# Substitutions in a minibinder against a carboxymuconolactone decarboxylase-like protein

Our target is a carboxymuconolactone decarboxylase-like domain-containing protein from Pseudomonadota.

Target sequence: MPLIYTVSPAQAQGQVAEVYRQSAAILGHVPNAFQMYSASPALLETQWQQTAYFMLHPNLSFPLLALTRMLVSQDHQCDYCIDFNAAMLIERAGFTPEQIASTRRDAAAAPLDAREKAMLLFALKATRAPKEIGAADIDDLKALG

Starting minibinder sequence: SNENYLKALDLSFDALEEIVLLSKNPEAIEDFKGFLRFLIEKNKGQPKTKAIFEKALAKVEAH

A model of the two together, with the target as the first chain:
Amino acid sequence: MPLIYTVSPAQAQGQVAEVYRQSAAILGHVPNAFQMYSASPALLETQWQQTAYFMLHPNLSFPLLALTRMLVSQDHQCDYCIDFNAAMLIERAGFTPEQIASTRRDAAAAPLDAREKAMLLFALKATRAPKEIGAADIDDLKALG
Amino acid sequence: SNENYLKALDLSFDALEEIVLLSKNPEAIEDFKGFLRFLIEKNKGQPKTKAIFEKALAKVEAH
Repeated sequence: MPLIYTVSPAQAQGQVAEVYRQSAAILGHVPNAFQMYSASPALLETQWQQTAYFMLHPNLSFPLLALTRMLVSQDHQCDYCIDFNAAMLIERAGFTPEQIASTRRDAAAAPLDAREKAMLLFALKATRAPKEIGAADIDDLKALG
Repeated sequence: SNENYLKALDLSFDALEEIVLLSKNPEAIEDFKGFLRFLIEKNKGQPKTKAIFEKALAKVEAH
């Protein structure tokens, strides 16, 4: 039994229906995480626009970007943001719930290759503690390519 | 909770722009600028959200 008000695909109208139509066309179904945003059409639209951009981008890693969004979101207690990115990682990147849980406890446990993990950790540090970024951090990233 | 969302969105885009810049891919950087311009226009009715994307665009353009 859901604890959150949602608009089902059958009930959706207007902006919500269009987001559901577009996401189903690309993803094969409407993700439950989108349905959790359905009470706020503007938030749903923004989440969909970001997801479509990163899923379809030929040069950017969706797992890296979704993990980044998830971990930053938990720093500021946006449960919907956390749940959305976790669900997309499970469905689209093959993550297990255990991998999600371990990464949320410790970003260094993220199941990414060394280069992408270094990028993740750098981006988190730059957001959380920008004054602590120094030449050594940049050099470490250059060493990985 | 709306302020939590806006703060999470703001920091998400700070982190995303770092990753885009770290890619060292000029096409990815220009694509991201275009995406931010799209988001700014799409969110012209939501001033706080729009401002987040404007800040992100300014940072990427200055880099």

Every structure and binding outcome here is computed by a structure prediction model, and none is measured in an assay.

## Where helices 1 and 2 meet the target

We begin in the binder's first helix with S12M, which is predicted to be neutral. The serine only grazes target residues R69, V72 and S73, whereas methionine rests against R69, V72 and C81, and binder L11 picks up target D75. Added contact, then, need not mean better predicted binding. The parent sequence, our best design so far, changes only when a mutant improves on it, so we keep serine.

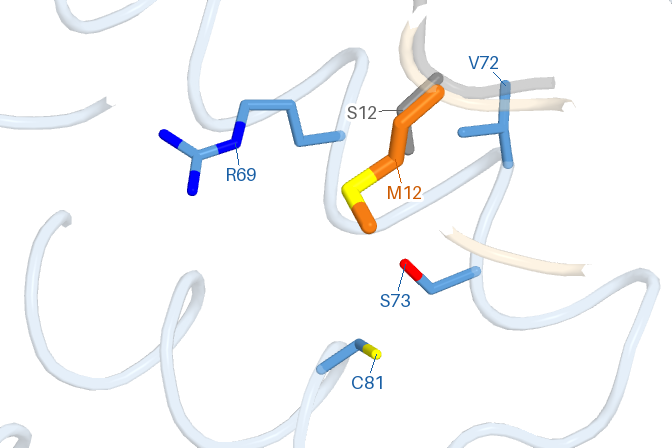
S12M, with the old side chain in gray, the new one in orange, and target residues R69, V72, S73 and C81 in blue. Only one of the repeated predictions is pictured each time, with dashes for its possible hydrogen bonds; a bond that most other predictions lack is treated as absent in the text.

Over on helix 2, F35M leaves predicted affinity about the same. Methionine lies against target Q49, Q50 and Y53, just as phenylalanine does. Around it, binder V20 and A28 gain contact with target Y53, while binder F32 loses its backbone hydrogen bond to that tyrosine and binder K42 its salt bridge to target E45. An aromatic ring seems optional at position 35.

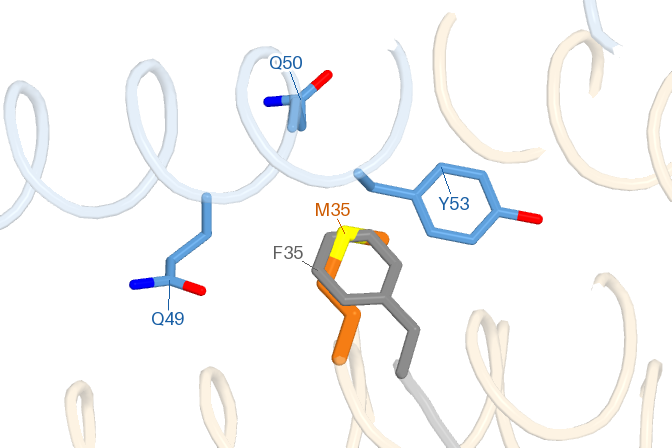
F35M beside target residues Q49, Q50 and Y53.

With S23T, at the end of helix 1, predicted affinity rises sharply. Serine sits at the fringe of target R115 and M119, but threonine settles against target L60, and binder I19 now reaches that leucine too. Threonine keeps the hydroxyl and adds a methyl group, which plausibly completes a small hydrophobic cluster. We carry S23T into the parent sequence.

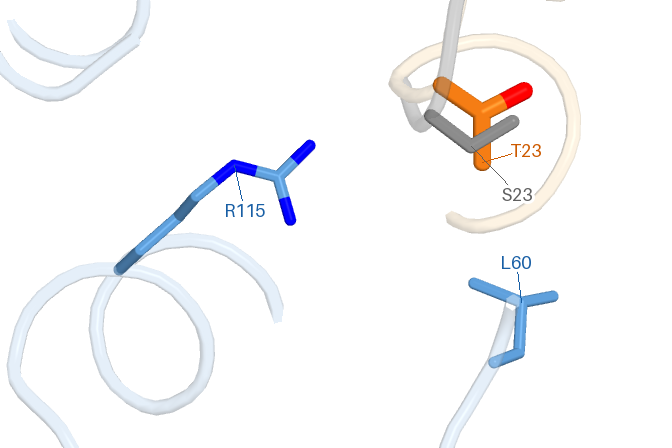
S23T with target residues L60 and R115.

Back on helix 2, D31F is predicted to diminish binding greatly. The aspartate forms a hydrogen bond with target Y53. Phenylalanine cannot, and instead leans on target Y53, H57 and P58. Farther away, binder Q46 loses target A42, and binder F53 loses target T46. The new packing apparently cannot make up for putting a bulky ring in place of a small polar group.

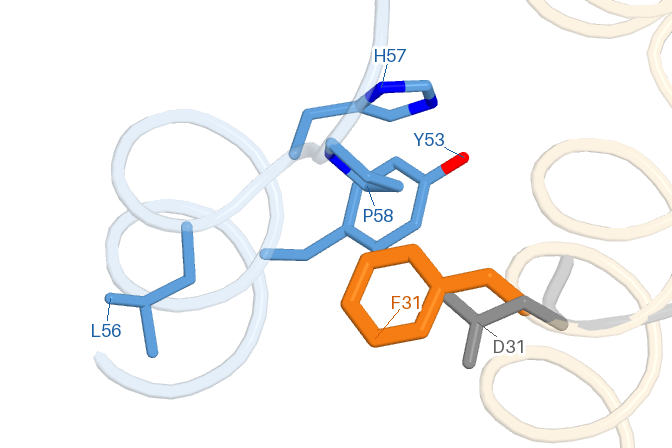
D31F among target residues Y53, L56, H57 and P58.

## The binding face of helix 1

Now take A8I, for which predicted affinity is much lower. Alanine fits against target S73 and C78. Isoleucine touches these as well as H76 and C81, but binder Y5 loses its contact with target C78. A likely reading is that the space suits a methyl group, and a branched side chain disturbs the seating of the helix.

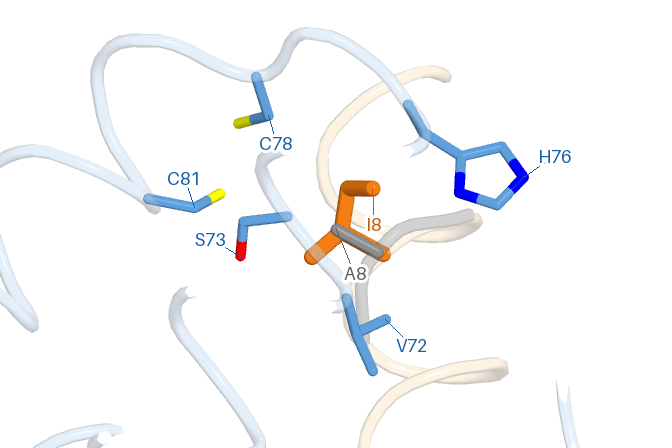
A8I with target residues V72, S73, H76, C78 and C81.

Farther along the helix, I19V is predicted to be strongly deleterious. Isoleucine reaches target L60, L64, T68 and A123, while valine, just one carbon smaller, rests on L64 and L65. Binder T23 also loses target L60. Contacts appear elsewhere, including a hydrogen bond from binder D31 to target H57, but the shorter side chain probably leaves this largely hydrophobic pocket underfilled.

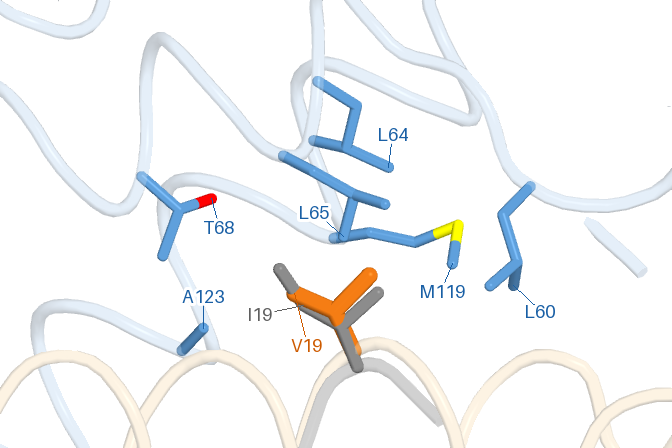
I19V surrounded by target residues L60, L64, L65, T68, M119 and A123.

Near the binder's N terminus we try N4Q, and predicted affinity falls. Asparagine lies against target C78, whereas glutamine only skims H76, Q77 and C78. The amide is the same, so the extra methylene may carry it to a less favorable spot.

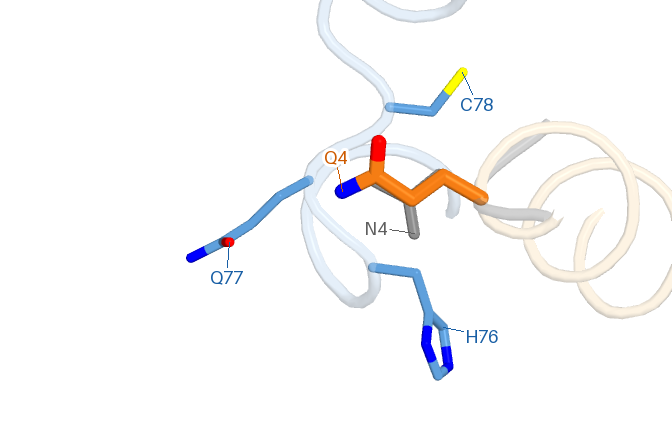
N4Q next to target residues H76, Q77 and C78.

Returning to position 8, A8T is expected to reduce affinity. Threonine keeps alanine's contacts with target S73 and C78 and adds C81, and binder Y5 again parts from target C78. Threonine and isoleucine both branch at the beta carbon, and the smaller of them costs less, which fits the idea of a cramped site.

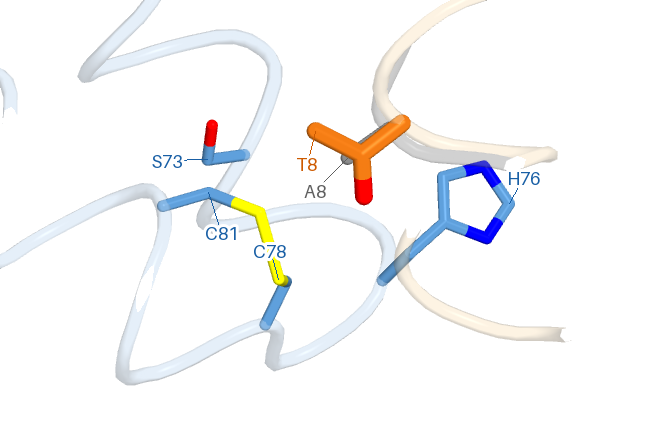
A8T with target residues S73, H76, C78 and C81.

The I19F mutant has about the same predicted affinity as the parent sequence. Phenylalanine retains target L60, L64, T68 and A123 and extends to L65 and M119. In exchange, binder E18 loses target A123 and A126, and binder L22 loses target M119. The pocket seems to accept a larger hydrophobic group, with gains and losses perhaps cancelling. We stay with isoleucine.

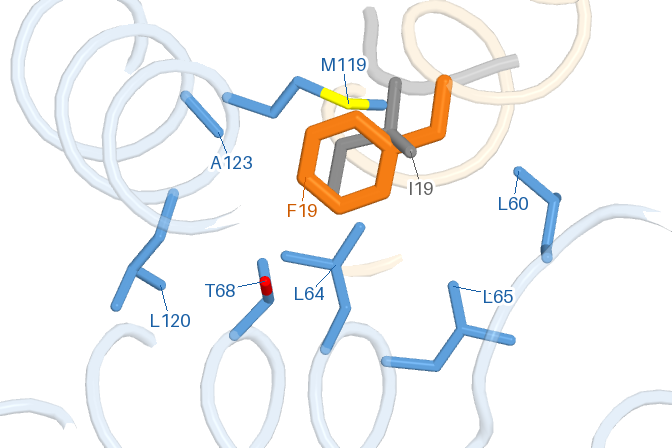
I19F among target residues L60, L64, L65, T68, M119, L120 and A123.

## Around target Y53 and target A123

On helix 2, D31I brings a steep fall in predicted affinity. The hydrogen bond to target Y53 gives way to nonpolar contact with Y53 and P58, and binder L16 loses target L65. An aliphatic side chain thus fares as poorly as an aromatic one, suggesting that hydrophobic bulk is unwelcome here.

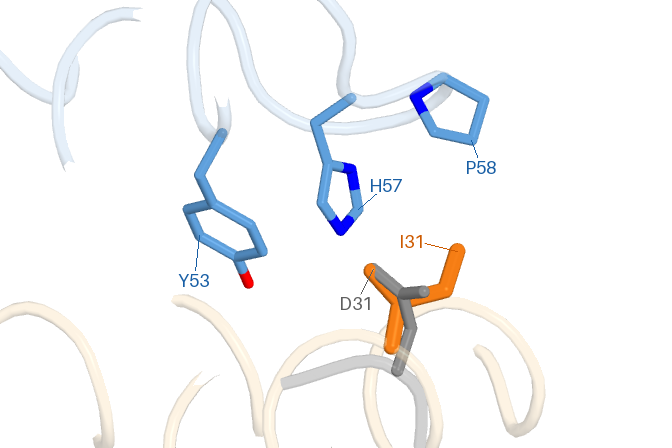
D31I beside target residues Y53, H57 and P58.

In the middle of helix 1, A15Q is predicted to diminish binding severely. Alanine makes only light contact with target T68, V72, A123 and T127. The mutant cannot be placed on the target with confidence, so we have no new contacts to interpret. Glutamine may simply be too large or too polar for the gap, but that is conjecture.

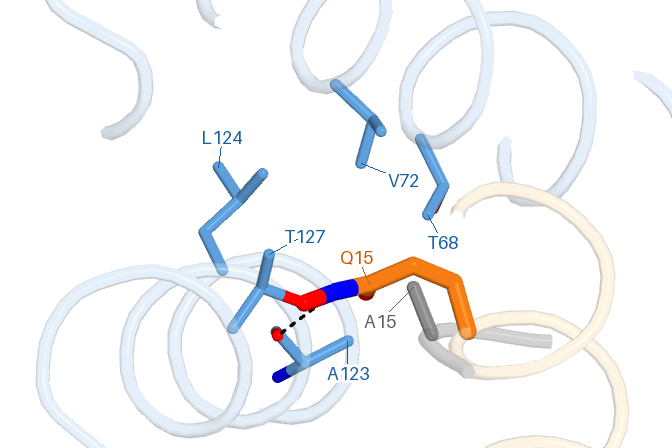
A15Q with target residues T68, V72, A123, L124 and T127.

One turn along, E18M gives lower predicted affinity. Glutamate lies against target A123 and A126, and methionine keeps only A126. Binder I19 also loses target L60, and binder Q46 loses target A42. Recall that I19F removes the glutamate's contacts at no net predicted cost, so the missing charge or these indirect shifts may matter more. The contacts do not settle it.

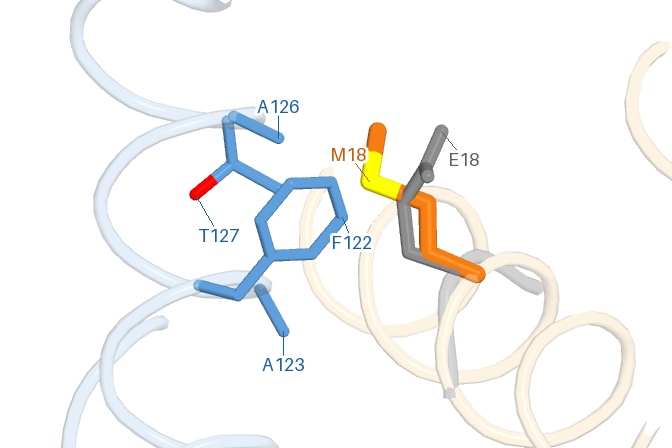
E18M near target residues F122, A123, A126 and T127.

## Polar side chains facing target C78 and Y53

N4T, at the start of helix 1, is predicted to be neutral. Threonine gives up asparagine's close contact with target C78 and merely brushes H76 and C78. That qualifies our reading of N4Q: both mutants loosen the same contact, so its loss alone cannot explain the glutamine result. Side chain length remains a possible cause.

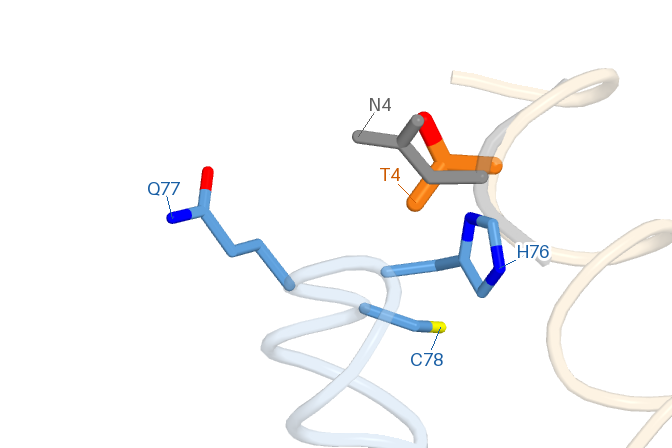
N4T beside target residues H76, Q77 and C78.

With D31S on helix 2, predicted affinity holds steady. Serine's hydroxyl forms a hydrogen bond to target Y53, as aspartate's carboxylate does. Set this beside phenylalanine and isoleucine, and we can infer that the position favors a small polar side chain but does not need a negative charge. The parent sequence keeps aspartate.

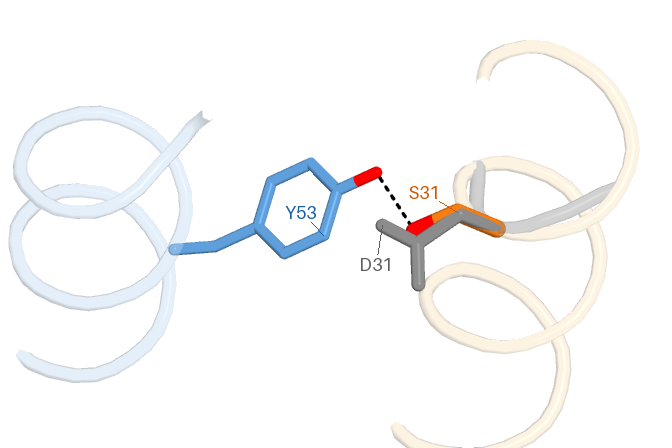
D31S with target residue Y53.

## The middle of helix 1

Next comes L11G, which is predicted to boost binding substantially. Leucine rests on target V72 and H76, while glycine, having no side chain, makes only glancing contact with V72, H76 and T127. Meanwhile, binder N4 gains contact with target Q77.

Glycine usually destabilizes a helix, and removing a leucine sacrifices hydrophobic surface, so the contacts explain this result poorly. One possibility is that leucine acts as a wedge, and that without it the N-terminal end sits more comfortably against the target. L11G joins S23T in the parent sequence.

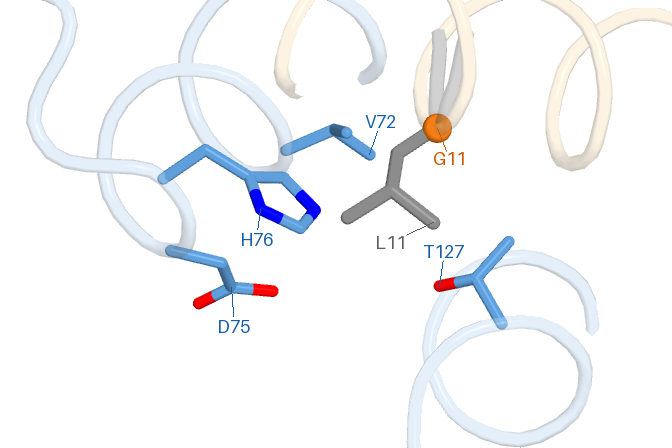
L11G with target residues V72, D75, H76 and T127.

For L16I, predicted affinity is essentially unchanged. Both isomers nestle against target F54, L65 and R69. Nearby, binder A15 gains target A123 and binder I19 loses target L60. This patch appears to accept either shape of hydrophobic side chain, and we retain leucine.

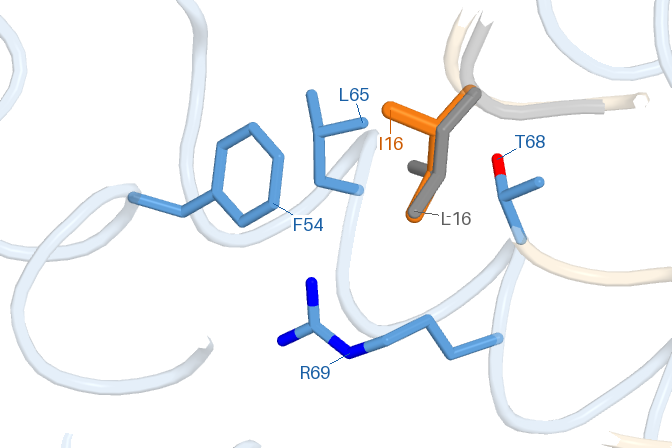
L16I among target residues F54, L65, T68 and R69.

## Toward the ends of helix 1

Y5A, near the N terminus, is predicted to be neutral. Tyrosine lies against target L43 and C78, whereas alanine scarcely reaches L43, C78 or C81, and binder F32 gains target F54. The ring looks dispensable in this parent sequence. That also hints that the position 8 mutants suffer more from crowding than from separating binder Y5 and target C78.

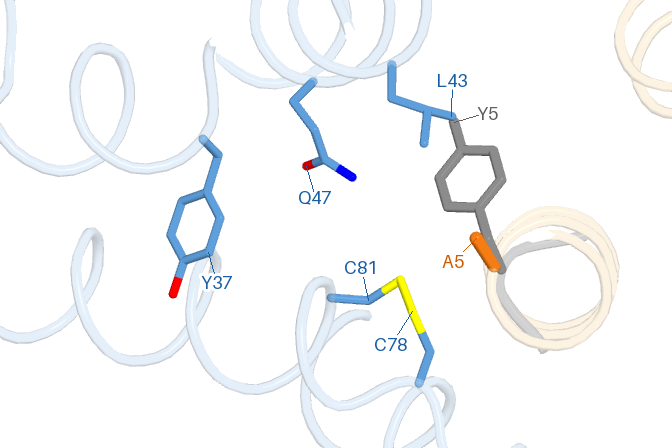
Y5A with target residues Y37, L43, Q47, C78 and C81.

Next door, N4Y is expected neither to enhance nor to reduce affinity. In the current parent sequence, asparagine touches target Q77 and C78 and forms a hydrogen bond to the Q77 backbone. Tyrosine keeps the contacts without the bond, which may be minor or offset by the ring's packing. Since so large a residue is tolerated, size alone is unlikely to explain N4Q, although that mutant has an earlier parent sequence.

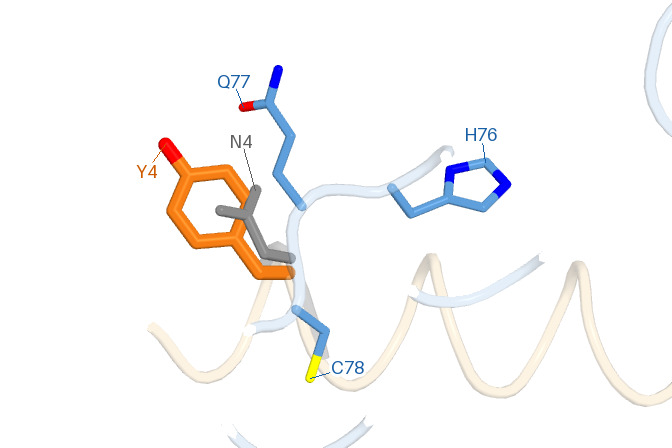
N4Y next to target residues H76, Q77 and C78.

Toward the other end of the helix, I19M leaves predicted affinity much as it is. Like isoleucine, methionine reaches target L60, L64, T68 and A123, supporting the idea that this pocket needs a hydrophobic side chain larger than valine. Binder L16 loses target L65, binder E18 loses target A123, and binder D31 loses its hydrogen bond to target Y53. So that bond can go without a net predicted penalty, and bulk may account for much of the trouble with D31F and D31I.

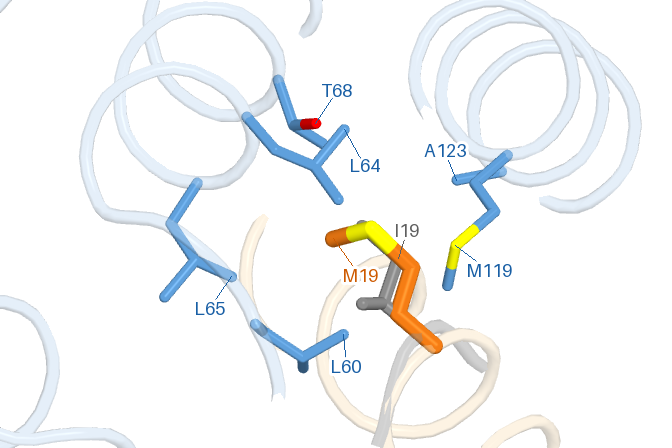
I19M surrounded by target residues L60, L64, L65, T68, M119 and A123.

## The interface as a whole

The best design in the series is L11G+S23T, with predicted affinity far higher than that of the starting sequence and a confidently modelled interface. Each substitution brings a large predicted gain in its own step.

Final sequence: SNENYLKALDGSFDALEEIVLLTKNPEAIEDFKGFLRFLIEKNKGQPKTKAIFEKALAKVEAH

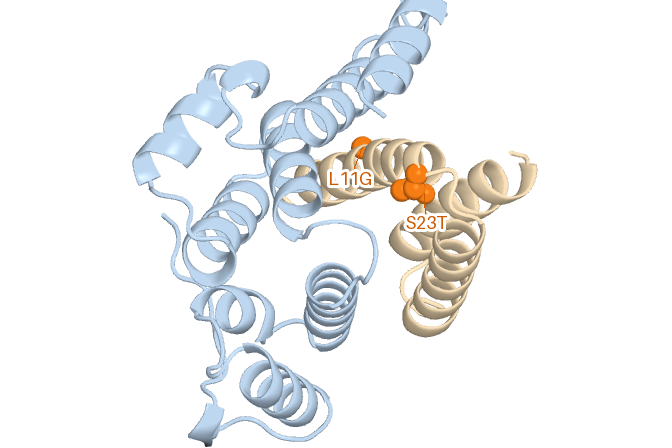
The whole final complex, with the target in pale blue, the binder in pale orange, and the positions changed by L11G+S23T as orange spheres.

So what does this target want from a binder? The predictions favor a first helix that fills the hydrophobic patch around target L60, L64 and A123. Isoleucine, methionine or phenylalanine serves at binder position 19, and threonine is much preferred to serine at position 23. Leucine or isoleucine at position 16 covers target F54, L65 and R69. Binder L22 lies against target M119, F122 and L141, although no mutant tests it.

Where the same helix passes target V72, S73 and H76, the predictions favor small side chains: alanine at 8, glycine at 11 and, with less structural evidence, alanine at 15. Binder positions 4, 5 and 12 are more forgiving.

Helix 2 covers target Q49, Q50 and Y53 through binder F32, F35 and F38, with methionine an acceptable alternative at 35. At position 31, the favored side chains are aspartate and serine, both small and able to form a hydrogen bond with target Y53.

The predictions argue against branched residues at binder position 8, glutamine at 4 or 15, methionine in place of glutamate at 18, valine at 19, and hydrophobic bulk at 31. Above all, they favor matching each side chain to the room available, filling the pocket at position 19 while keeping positions 8, 11 and 15 small.